# Reading a nanobody interface, one pair of substitutions at a time

The target is adipocyte plasma membrane-associated protein from Rhabditida, possibly a single domain of it: TVSDIRIKQSPDGDIEVSCRPRHITCSPSRNTVHIRTTMVDMAVQEDEKAYVKHESKRVHVSCSGMVVSDGIYITSMDHLGRIVSAN

The starting nanobody is: QVQLVESGGGLVQPGGSLRLSCAASGFSISNYEMNWYRQVPGQGLEWVTSIDPDGDTYYADSVKGRFTVSRDNPKSTVSLQMNSLKPEDTGVYYCMALNLGLPPSKHWGQGTQVTVSS

The two are predicted to dock like this:
Amino acid sequence: TVSDIRIKQSPDGDIEVSCRPRHITCSPSRNTVHIRTTMVDMAVQEDEKAYVKHESKRVHVSCSGMVVSDGIYITSMDHLGRIVSAN
Amino acid sequence: QVQLVESGGGLVQPGGSLRLSCAASGFSISNYEMNWYRQVPGQGLEWVTSIDPDGDTYYADSVKGRFTVSRDNPKSTVSLQMNSLKPEDTGVYYCMALNLGLPPSKHWGQGTQVTVSS
């Protein structure tokens, strides 16, 4: 199926690219790029942080390390790749 | 002390509505993803909904279209509007604040009972 791609600029300068059901937003004021689909949401923020979200599940990555969670349990990893907490 | 207190639970008939509130004290929710979980009798904890610091919301399939989560950062509260309630929505509803920074932090409330029964 061929999908239409729409590009929209909001009054605050954000650019949104839609290829239903997928959306990509570039927000200069927030310094973010965000991809949202039906099942998965992901972003890069402030040059150095990234996340992926699906339902209750989260993966966060930054220069300080990585944190993974299913919403209940959290496992984190420091910048050297060592597991420093698991819950 | 860090604390989350849920309120607004009660007994309601099928098809009815309830509004739950979660009040935070001892910390700022502005940097926290706020979550609702429920404990259904005979089952483990079930994720219901999340609202991130920027206001983006996420819902379990079982509640989409019926529940609406919102947050009021200045008042340190999170609300859950529950409409078109069903018996399977019965359970203890917990508010949970999550920050996945390094180090991560997580705070749970004590829960509020919601019973949906004829």
């Amino acid at each position: 199926t061929v999908s239409d791609i729409r590009i929209k600029q909001s009054p605050d300068g954000d650019i949104e690219v839609s290829c239903r059901p997928r959306h990509i937003t570039c927000s200069p004021s927030r310094n973010t790029v965000h991809i949202r689909t039906t099942m998965v949401d992901m972003a890069v923020q402030e040059d150095e942080k990234a996340y992926v979200k699906h339902e209750s599940k989260r993966v966060h990555v930054s220069c300080s390390g990585m944190v993974v969670s299913d919403g209940i349990y959290i496992t984190s990893m420091d910048h050297l790749g060592r597991i420093v907490s698991a819950n | 002390q860090v604390q989350l207190v849920e309120s607004g639970g009660g007994l309601v008939q099928p098809g009815g509505s309830l509004r739950l509130s979660c009040a935070a004290s001892g910390f700022s929710i502005s940097n926290y993803e706020m979550n609702w979980y429920r404990q259904v009798p005979g089952q483990g904890l079930e994720w219901v909904t999340s609202i991130d610091p920027d206001g983006d919301t996420y819902y379990a399939d079982s509640v989409k279209g019926r529940f609406t989560v919102s947050r009021d950062n200045p008042k340190s509260t999170v609300s859950l509007q529950m409409n078109s309630l069903k018996p399977e929505d019965t359970g203890v509803y917990y508010c949970m604040a999550l920050n996945l920074g390094l180090p991560p932090s997580k705070h749970w409330g004590q829960g509020t009972q919601v019973t949906v029964s004829s």

Numbering runs sequentially along each chain and follows no antibody scheme. All structures and binding outcomes here come from computation, not experiment.

The site lies mostly on strands. One part is charged: the target's Arg36, Asp41, Lys53 and Arg58 face the binder's CDR1 and CDR2 loops. The other is more hydrophobic: the target's Val67, Ile72 and Ile74 meet CDR3 and the framework. Each candidate is built from the current lead, initially the starting nanobody, and compared with it. Substitutions are always in the binder.

## 1. Leu100→Val/Leu102→His

In CDR3, Leu100 packs against target Arg58, His60, Val67, Ser69 and Ile74, while Leu102 rests on target Ser64, Gly65 and Val67. The candidate shows a predicted loss in affinity.

Val100 reaches only target His60 and Val67, and His102 trades Val67 for Met66. Reduced hydrophobic coverage is a likely cause.

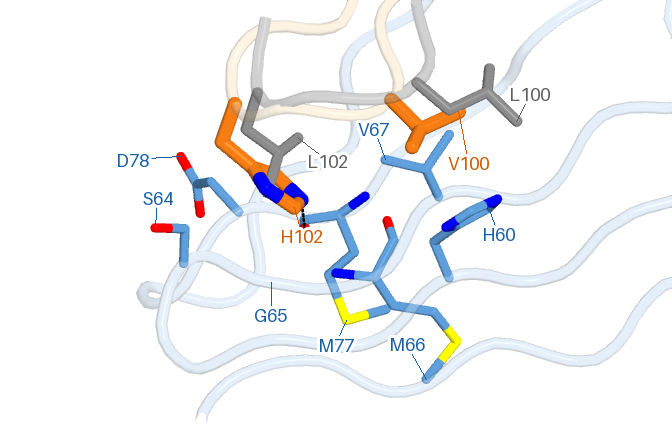
Leu100→Val/Leu102→His near target His60 and Val67, with old side chains gray, new ones orange and target residues blue. Each close-up shows one of several predicted models, with close polar atoms joined by dashes; only those that persist from model to model count as bonds in the text.

## 2. Tyr58→Lys/Leu100→Val

Tyr58, in CDR2, hydrogen-bonds to target Asp41 and packs on it and Lys53; Leu100 spans target Arg58 to Ile74. The computed outcome is a loss.

Lys58 forms a salt bridge with target Asp41 but sits near the like-charged Arg36. Valine again covers less surface, so either substitution could be responsible.

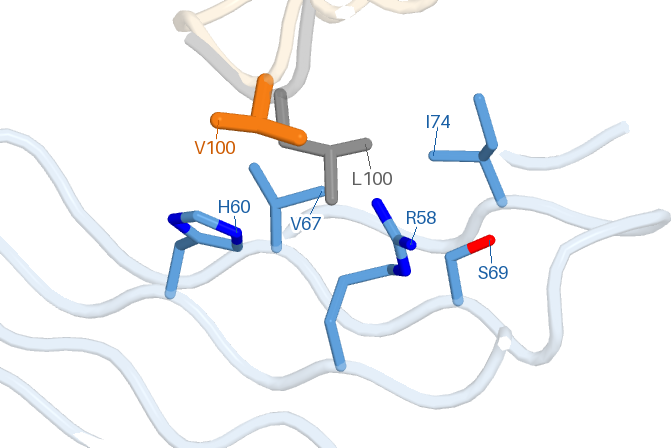
Leu100→Val with target Arg58, His60, Val67, Ser69 and Ile74.

## 3. Ser50→Lys/Lys106→Arg

Ser50, in CDR2, hydrogen-bonds to target Arg58. Lys106, in CDR3, bonds to the backbone of target Ile72 and packs on Ile74. When modeled, the complex is essentially unaffected, and the lead stays.

Arg106 bonds to the target backbone at both Gly71 and Ile72. Lys50 packs on target Ser56 and Arg58, despite sharing the latter's charge. Gains and costs may cancel.

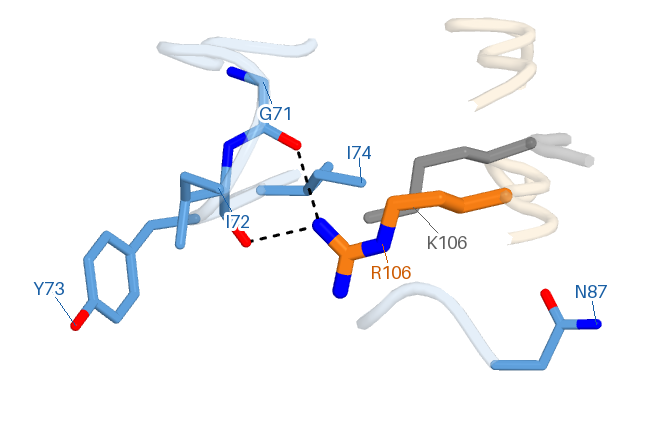
Lys106→Arg beside target Gly71, Ile72 and Ile74.

## 4. Ser50→Asp/Pro104→Glu

Ser50 has its bond to target Arg58, and Pro104, in CDR3, packs on target Ile74 and Ser76. Predicted affinity comes out behind.

Asp50 makes salt bridges with target Lys53 and Arg58, and Glu104 hydrogen-bonds to target Ser76 and Ser85. These favorable-looking contacts do not explain the result; losing proline's rigidity might.

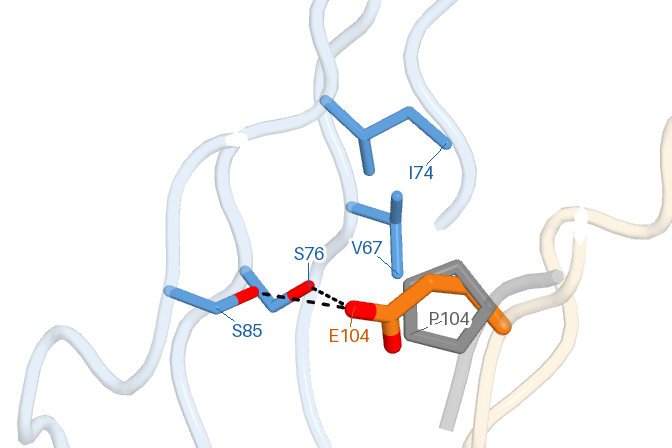
Pro104→Glu with target Ile74, Ser76 and Ser85.

## 5. Tyr58→Phe/Lys106→Leu

Tyr58 hydrogen-bonds to target Asp41, and Lys106 to the backbone of target Ile72. This pair brings a large predicted loss in affinity.

Neither new side chain can form such a bond, but without a reliable pose there are no contacts from which to assign blame.

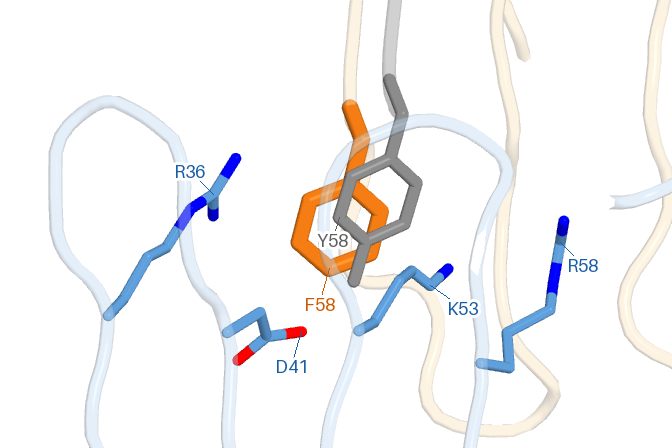
Tyr58→Phe near target Arg36, Asp41 and Lys53.

## 6. Leu102→Arg/Ser105→Thr

Leu102 covers target Ser64, Gly65 and Val67, while Ser105, also in CDR3, makes no lasting contact. Against the current lead, the predicted outcome is a loss.

Arg102 keeps the packing and adds a hydrogen bond to target Ser64; Thr105 stays unengaged. The contacts offer little explanation, though a charge beside target Val67 may be costly.

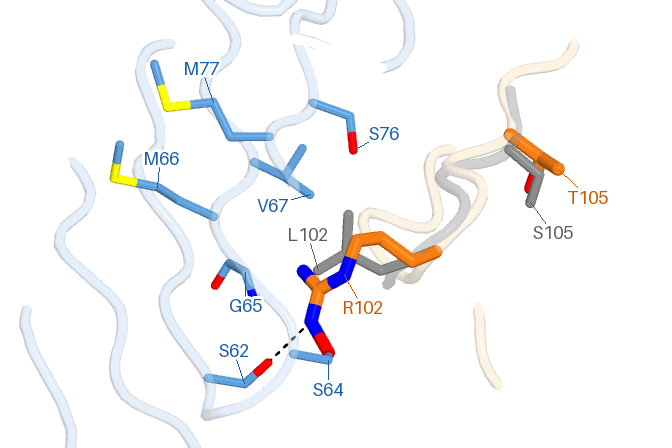
Leu102→Arg/Ser105→Thr near target Ser64, Gly65 and Val67.

## 7. Asp52→Glu/Tyr58→Glu

Asp52, in CDR2, forms a salt bridge with target Lys53, and Tyr58 lies against target Asp41 and Lys53. The modeled complex is destabilized.

Glu52 keeps the bridge, but Glu58 leaves both partners for target Glu55. Losing the ring's packing probably matters.

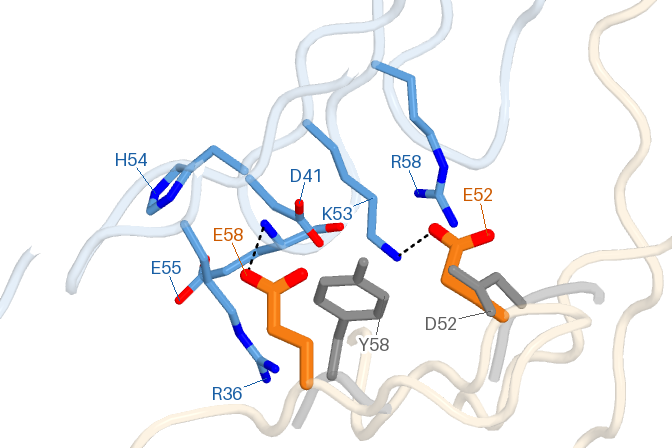
Asp52→Glu/Tyr58→Glu with target Asp41, Lys53 and Glu55.

## 8. Glu33→Asp/Lys106→Gln

Glu33, in CDR1, bridges to target Lys53 and Arg58; Lys106 contacts target Ile72 and Ile74. Predicted affinity comes out ahead, and this candidate becomes the current lead.

Asp33 keeps only the bridge to target Arg58. Gln106 bonds to the backbone of target Gly71 and Ile72 and still packs on Ile74, while the binder's Tyr37 lets go of Gly71. A neutral amide may suit this hydrophobic edge, although neither substitution is tested alone.

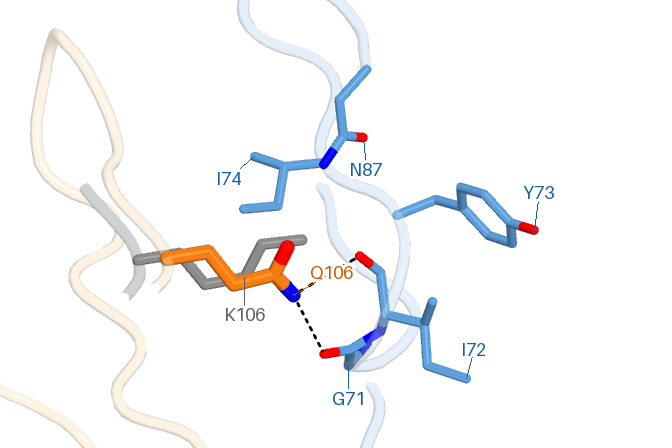
Lys106→Gln beside target Gly71, Ile72 and Ile74.

## 9. Gly101→Lys/Leu102→Tyr

In CDR3, Gly101 just grazes target Val67, which Leu102 packs against. The model predicts a steep loss in affinity.

No dependable pose emerges. Two bulkier residues may crowd the loop, or it may need glycine's flexibility.

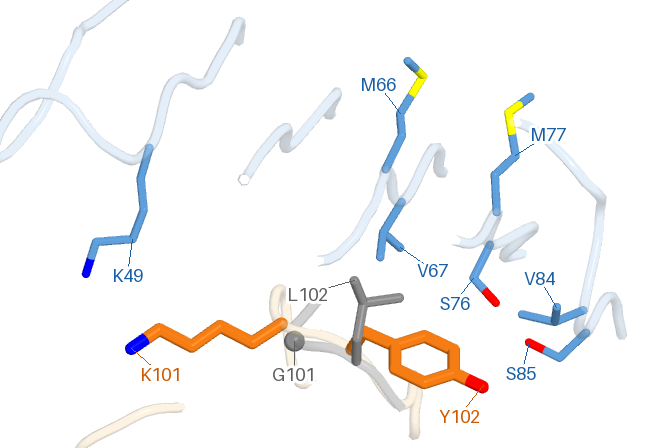
Gly101→Lys/Leu102→Tyr laid onto the earlier design's pose, near target Met66, Val67 and Met77.

## 10. Asp33→Gly/Asp56→Tyr

Asp33 pairs with target Arg58. Asp56, in CDR2, pairs with target Arg36 but lies near the like-charged Asp41. The computed outcome is a wash, so the lead is unchanged.

Gly33 makes no steady contact, and Tyr56 packs on target Arg36. New packing and relief of repulsion may offset the lost salt bridges.

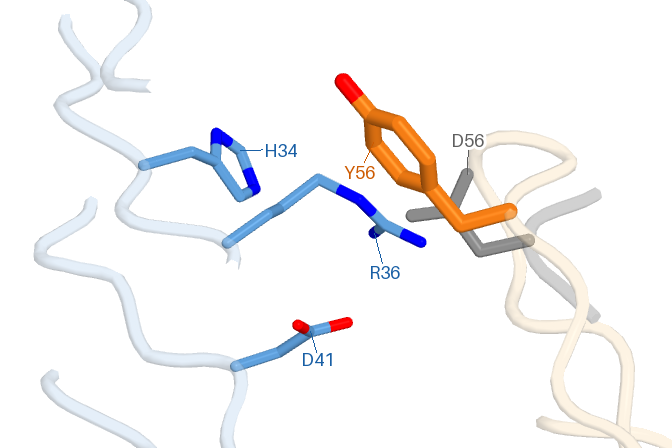
Asp56→Tyr with target His34, Arg36 and Asp41.

## 11. Asp33→Tyr/Gln106→Leu

Asp33 bridges to target Arg58, and Gln106 bonds to the target backbone at Gly71 and Ile72. In the model, the complex is destabilized.

Tyr33 packs on target Arg58 and His60, hydrogen-bonding to the latter. Leu106 retains only the packing on target Ile74, and Leu100 slips off target Ser69 and Ile74. The weakened CDR3 grip plausibly outweighs the tyrosine's contacts.

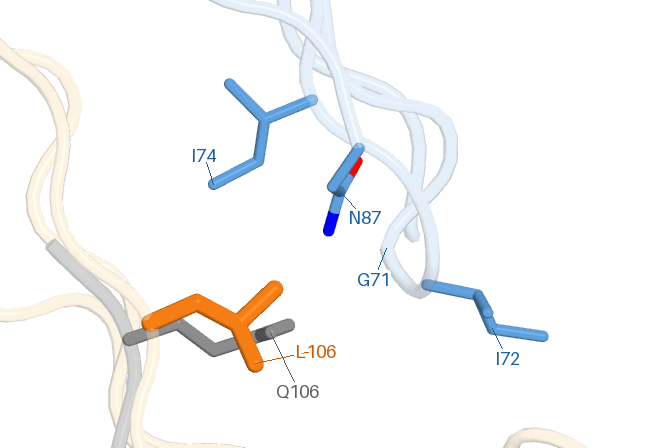
Gln106→Leu near target Gly71, Ile72 and Ile74.

## 12. Leu102→Glu/Pro104→Gly

Leu102 sits on target Ser64, Gly65 and Val67; in the current lead, Pro104 covers target Val67, Ile74 and Ser76. Expected affinity falls far behind.

The pose shifts. Glu102 finds no stable partner, Gly104 makes only a backbone bond to target Ser76, and Leu100 loses target Ser69 and Ile74. Removing both nonpolar side chains probably unseats the loop.

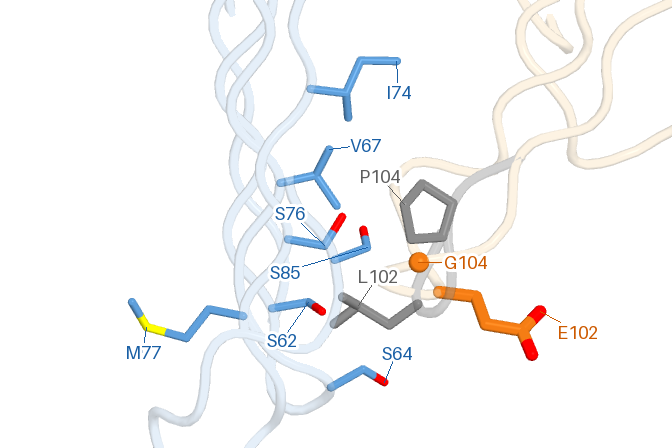
Leu102→Glu/Pro104→Gly with target Ser64, Val67, Ile74 and Ser76.

## 13. Ser105→Glu/Gln106→Lys

Ser105 has no steady partner, whereas Gln106 contacts target Gly71, Ile72 and Ile74. The result is a predicted loss in affinity.

Glu105 also stays clear of the target. Lys106 gives up the bond to target Gly71, which the binder's Tyr37 regains. This fits a preference for glutamine, though Glu105 could contribute.

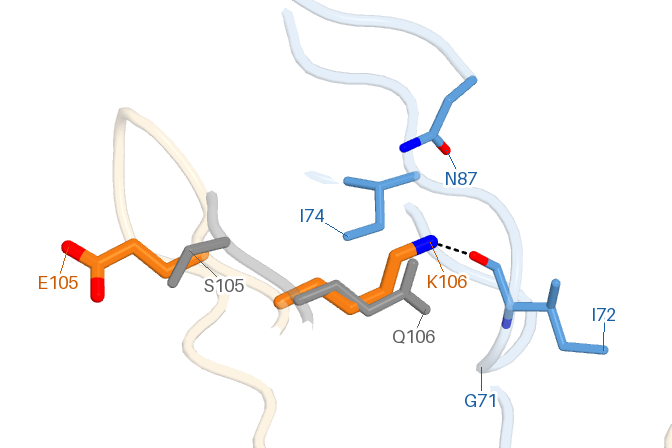
Ser105→Glu/Gln106→Lys near target Gly71, Ile72 and Ile74.

## 14. Asp52→Gln/Leu102→Met

Asp52 pairs with target Lys53, and Leu102 packs on target Ser64, Gly65 and Val67. The computed binding outcome is a heavy loss.

Gln52 replaces the salt bridge with hydrogen bonds to target Asp41 and Lys53. Met102 misses target Gly65, and Pro104 loses target Ser76. Both the missing charge and looser packing may count, but these modest changes hardly explain so large a drop.

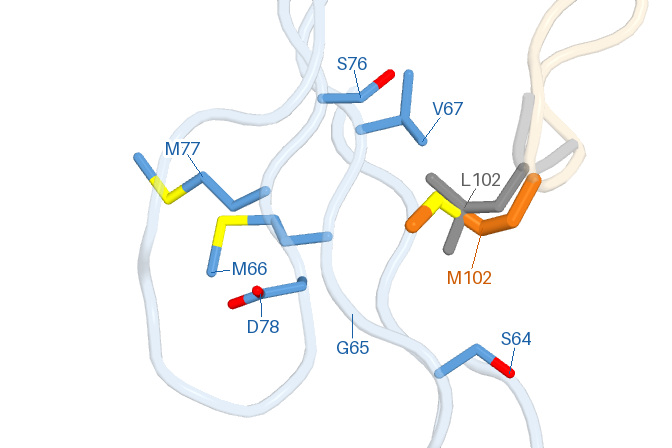
Leu102→Met with target Ser64, Gly65 and Val67.

## 15. Pro104→Gly/Gln106→Tyr

Both Pro104 and Gln106 pack on target Ile74, and Gln106 also bonds to the neighboring target backbone. The modeled complex is strongly destabilized.

Gly104 makes just a backbone bond to target Ser76. Tyr106 packs on target Ile74 and Asn87 without the backbone bonds. Leu100 and Leu102 also shed contacts, suggesting that CDR3 loosens as a unit.

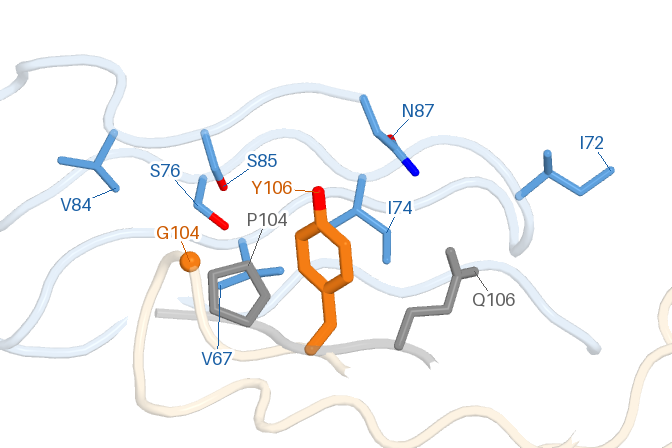
Pro104→Gly/Gln106→Tyr with target Ile72, Ile74, Ser76 and Asn87.

## 16. Asp54→Glu/Tyr58→Phe

Asp54, in CDR2, has no lasting target contact. Tyr58 hydrogen-bonds to target Asp41 and packs on it and Lys53. Predicted affinity comes out ahead, making this the current lead.

The longer Glu54 reaches target Gln45, and Phe58 keeps the ring's packing. Asp33 gains a bridge to target Lys53, and Asp56 a bond to target His34. Either substitution may deserve credit, but the hydroxyl appears dispensable here, which points suspicion in candidate 5 toward Leu106.

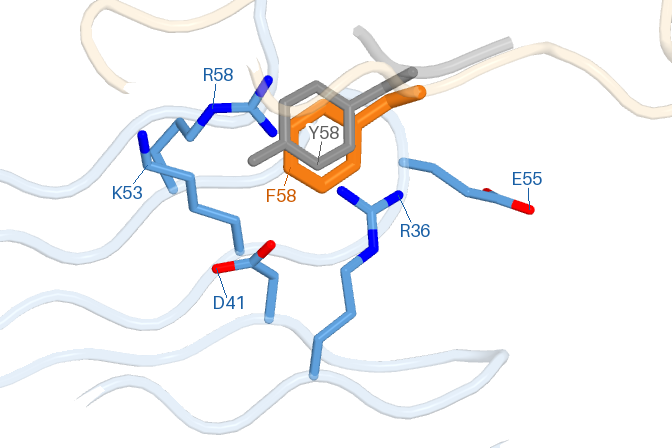
Tyr58→Phe with target Arg36, Asp41 and Lys53.

## The resulting design

The best design overall carries Glu33→Asp/Asp54→Glu/Tyr58→Phe/Lys106→Gln: QVQLVESGGGLVQPGGSLRLSCAASGFSISNYDMNWYRQVPGQGLEWVTSIDPEGDTFYADSVKGRFTVSRDNPKSTVSLQMNSLKPEDTGVYYCMALNLGLPPSQHWGQGTQVTVSS

It is predicted to bind far better than the start, with moderate confidence in the modeled interface.

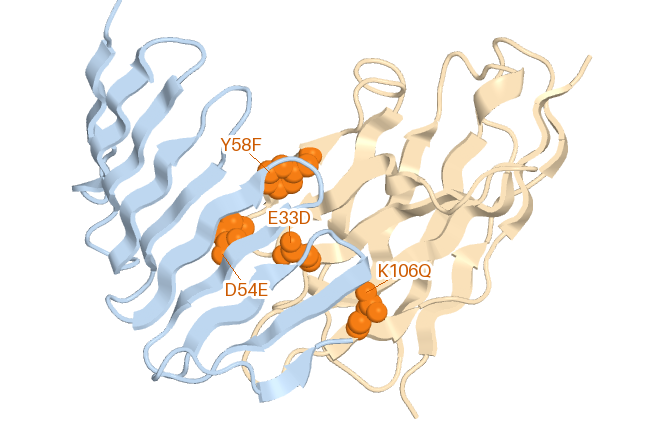
The final complex, with the target pale blue, the binder pale orange and side chains that differ from the start as orange spheres.

## What this target wants

Substitutions came in pairs, so preferences at single positions remain inferences.

On the charged side, the predictions favor binder Asp52 against target Lys53, Glu54 reaching target Gln45, and an aromatic ring at 58 over target Asp41 and Lys53. Binder Asp33 and Asp56 pair with target Arg58 and Arg36, but seem replaceable together.

On the hydrophobic side, they favor keeping binder Leu100, Gly101, Leu102 and Pro104 around target Val67 and Ile74. At binder position 106 they favor a polar side chain, preferably glutamine, that bonds to the target backbone at Ile72. The binder's framework Tyr37 and Trp47 add packing on target Ile72 and on Glu55 and Ser56, respectively.

The predictions argue against shortening Leu100, replacing Leu102 or Pro104, placing a charge at 58, or putting leucine or tyrosine at 106. Extra salt bridges or hydrogen bonds alone are no assurance of better predicted binding.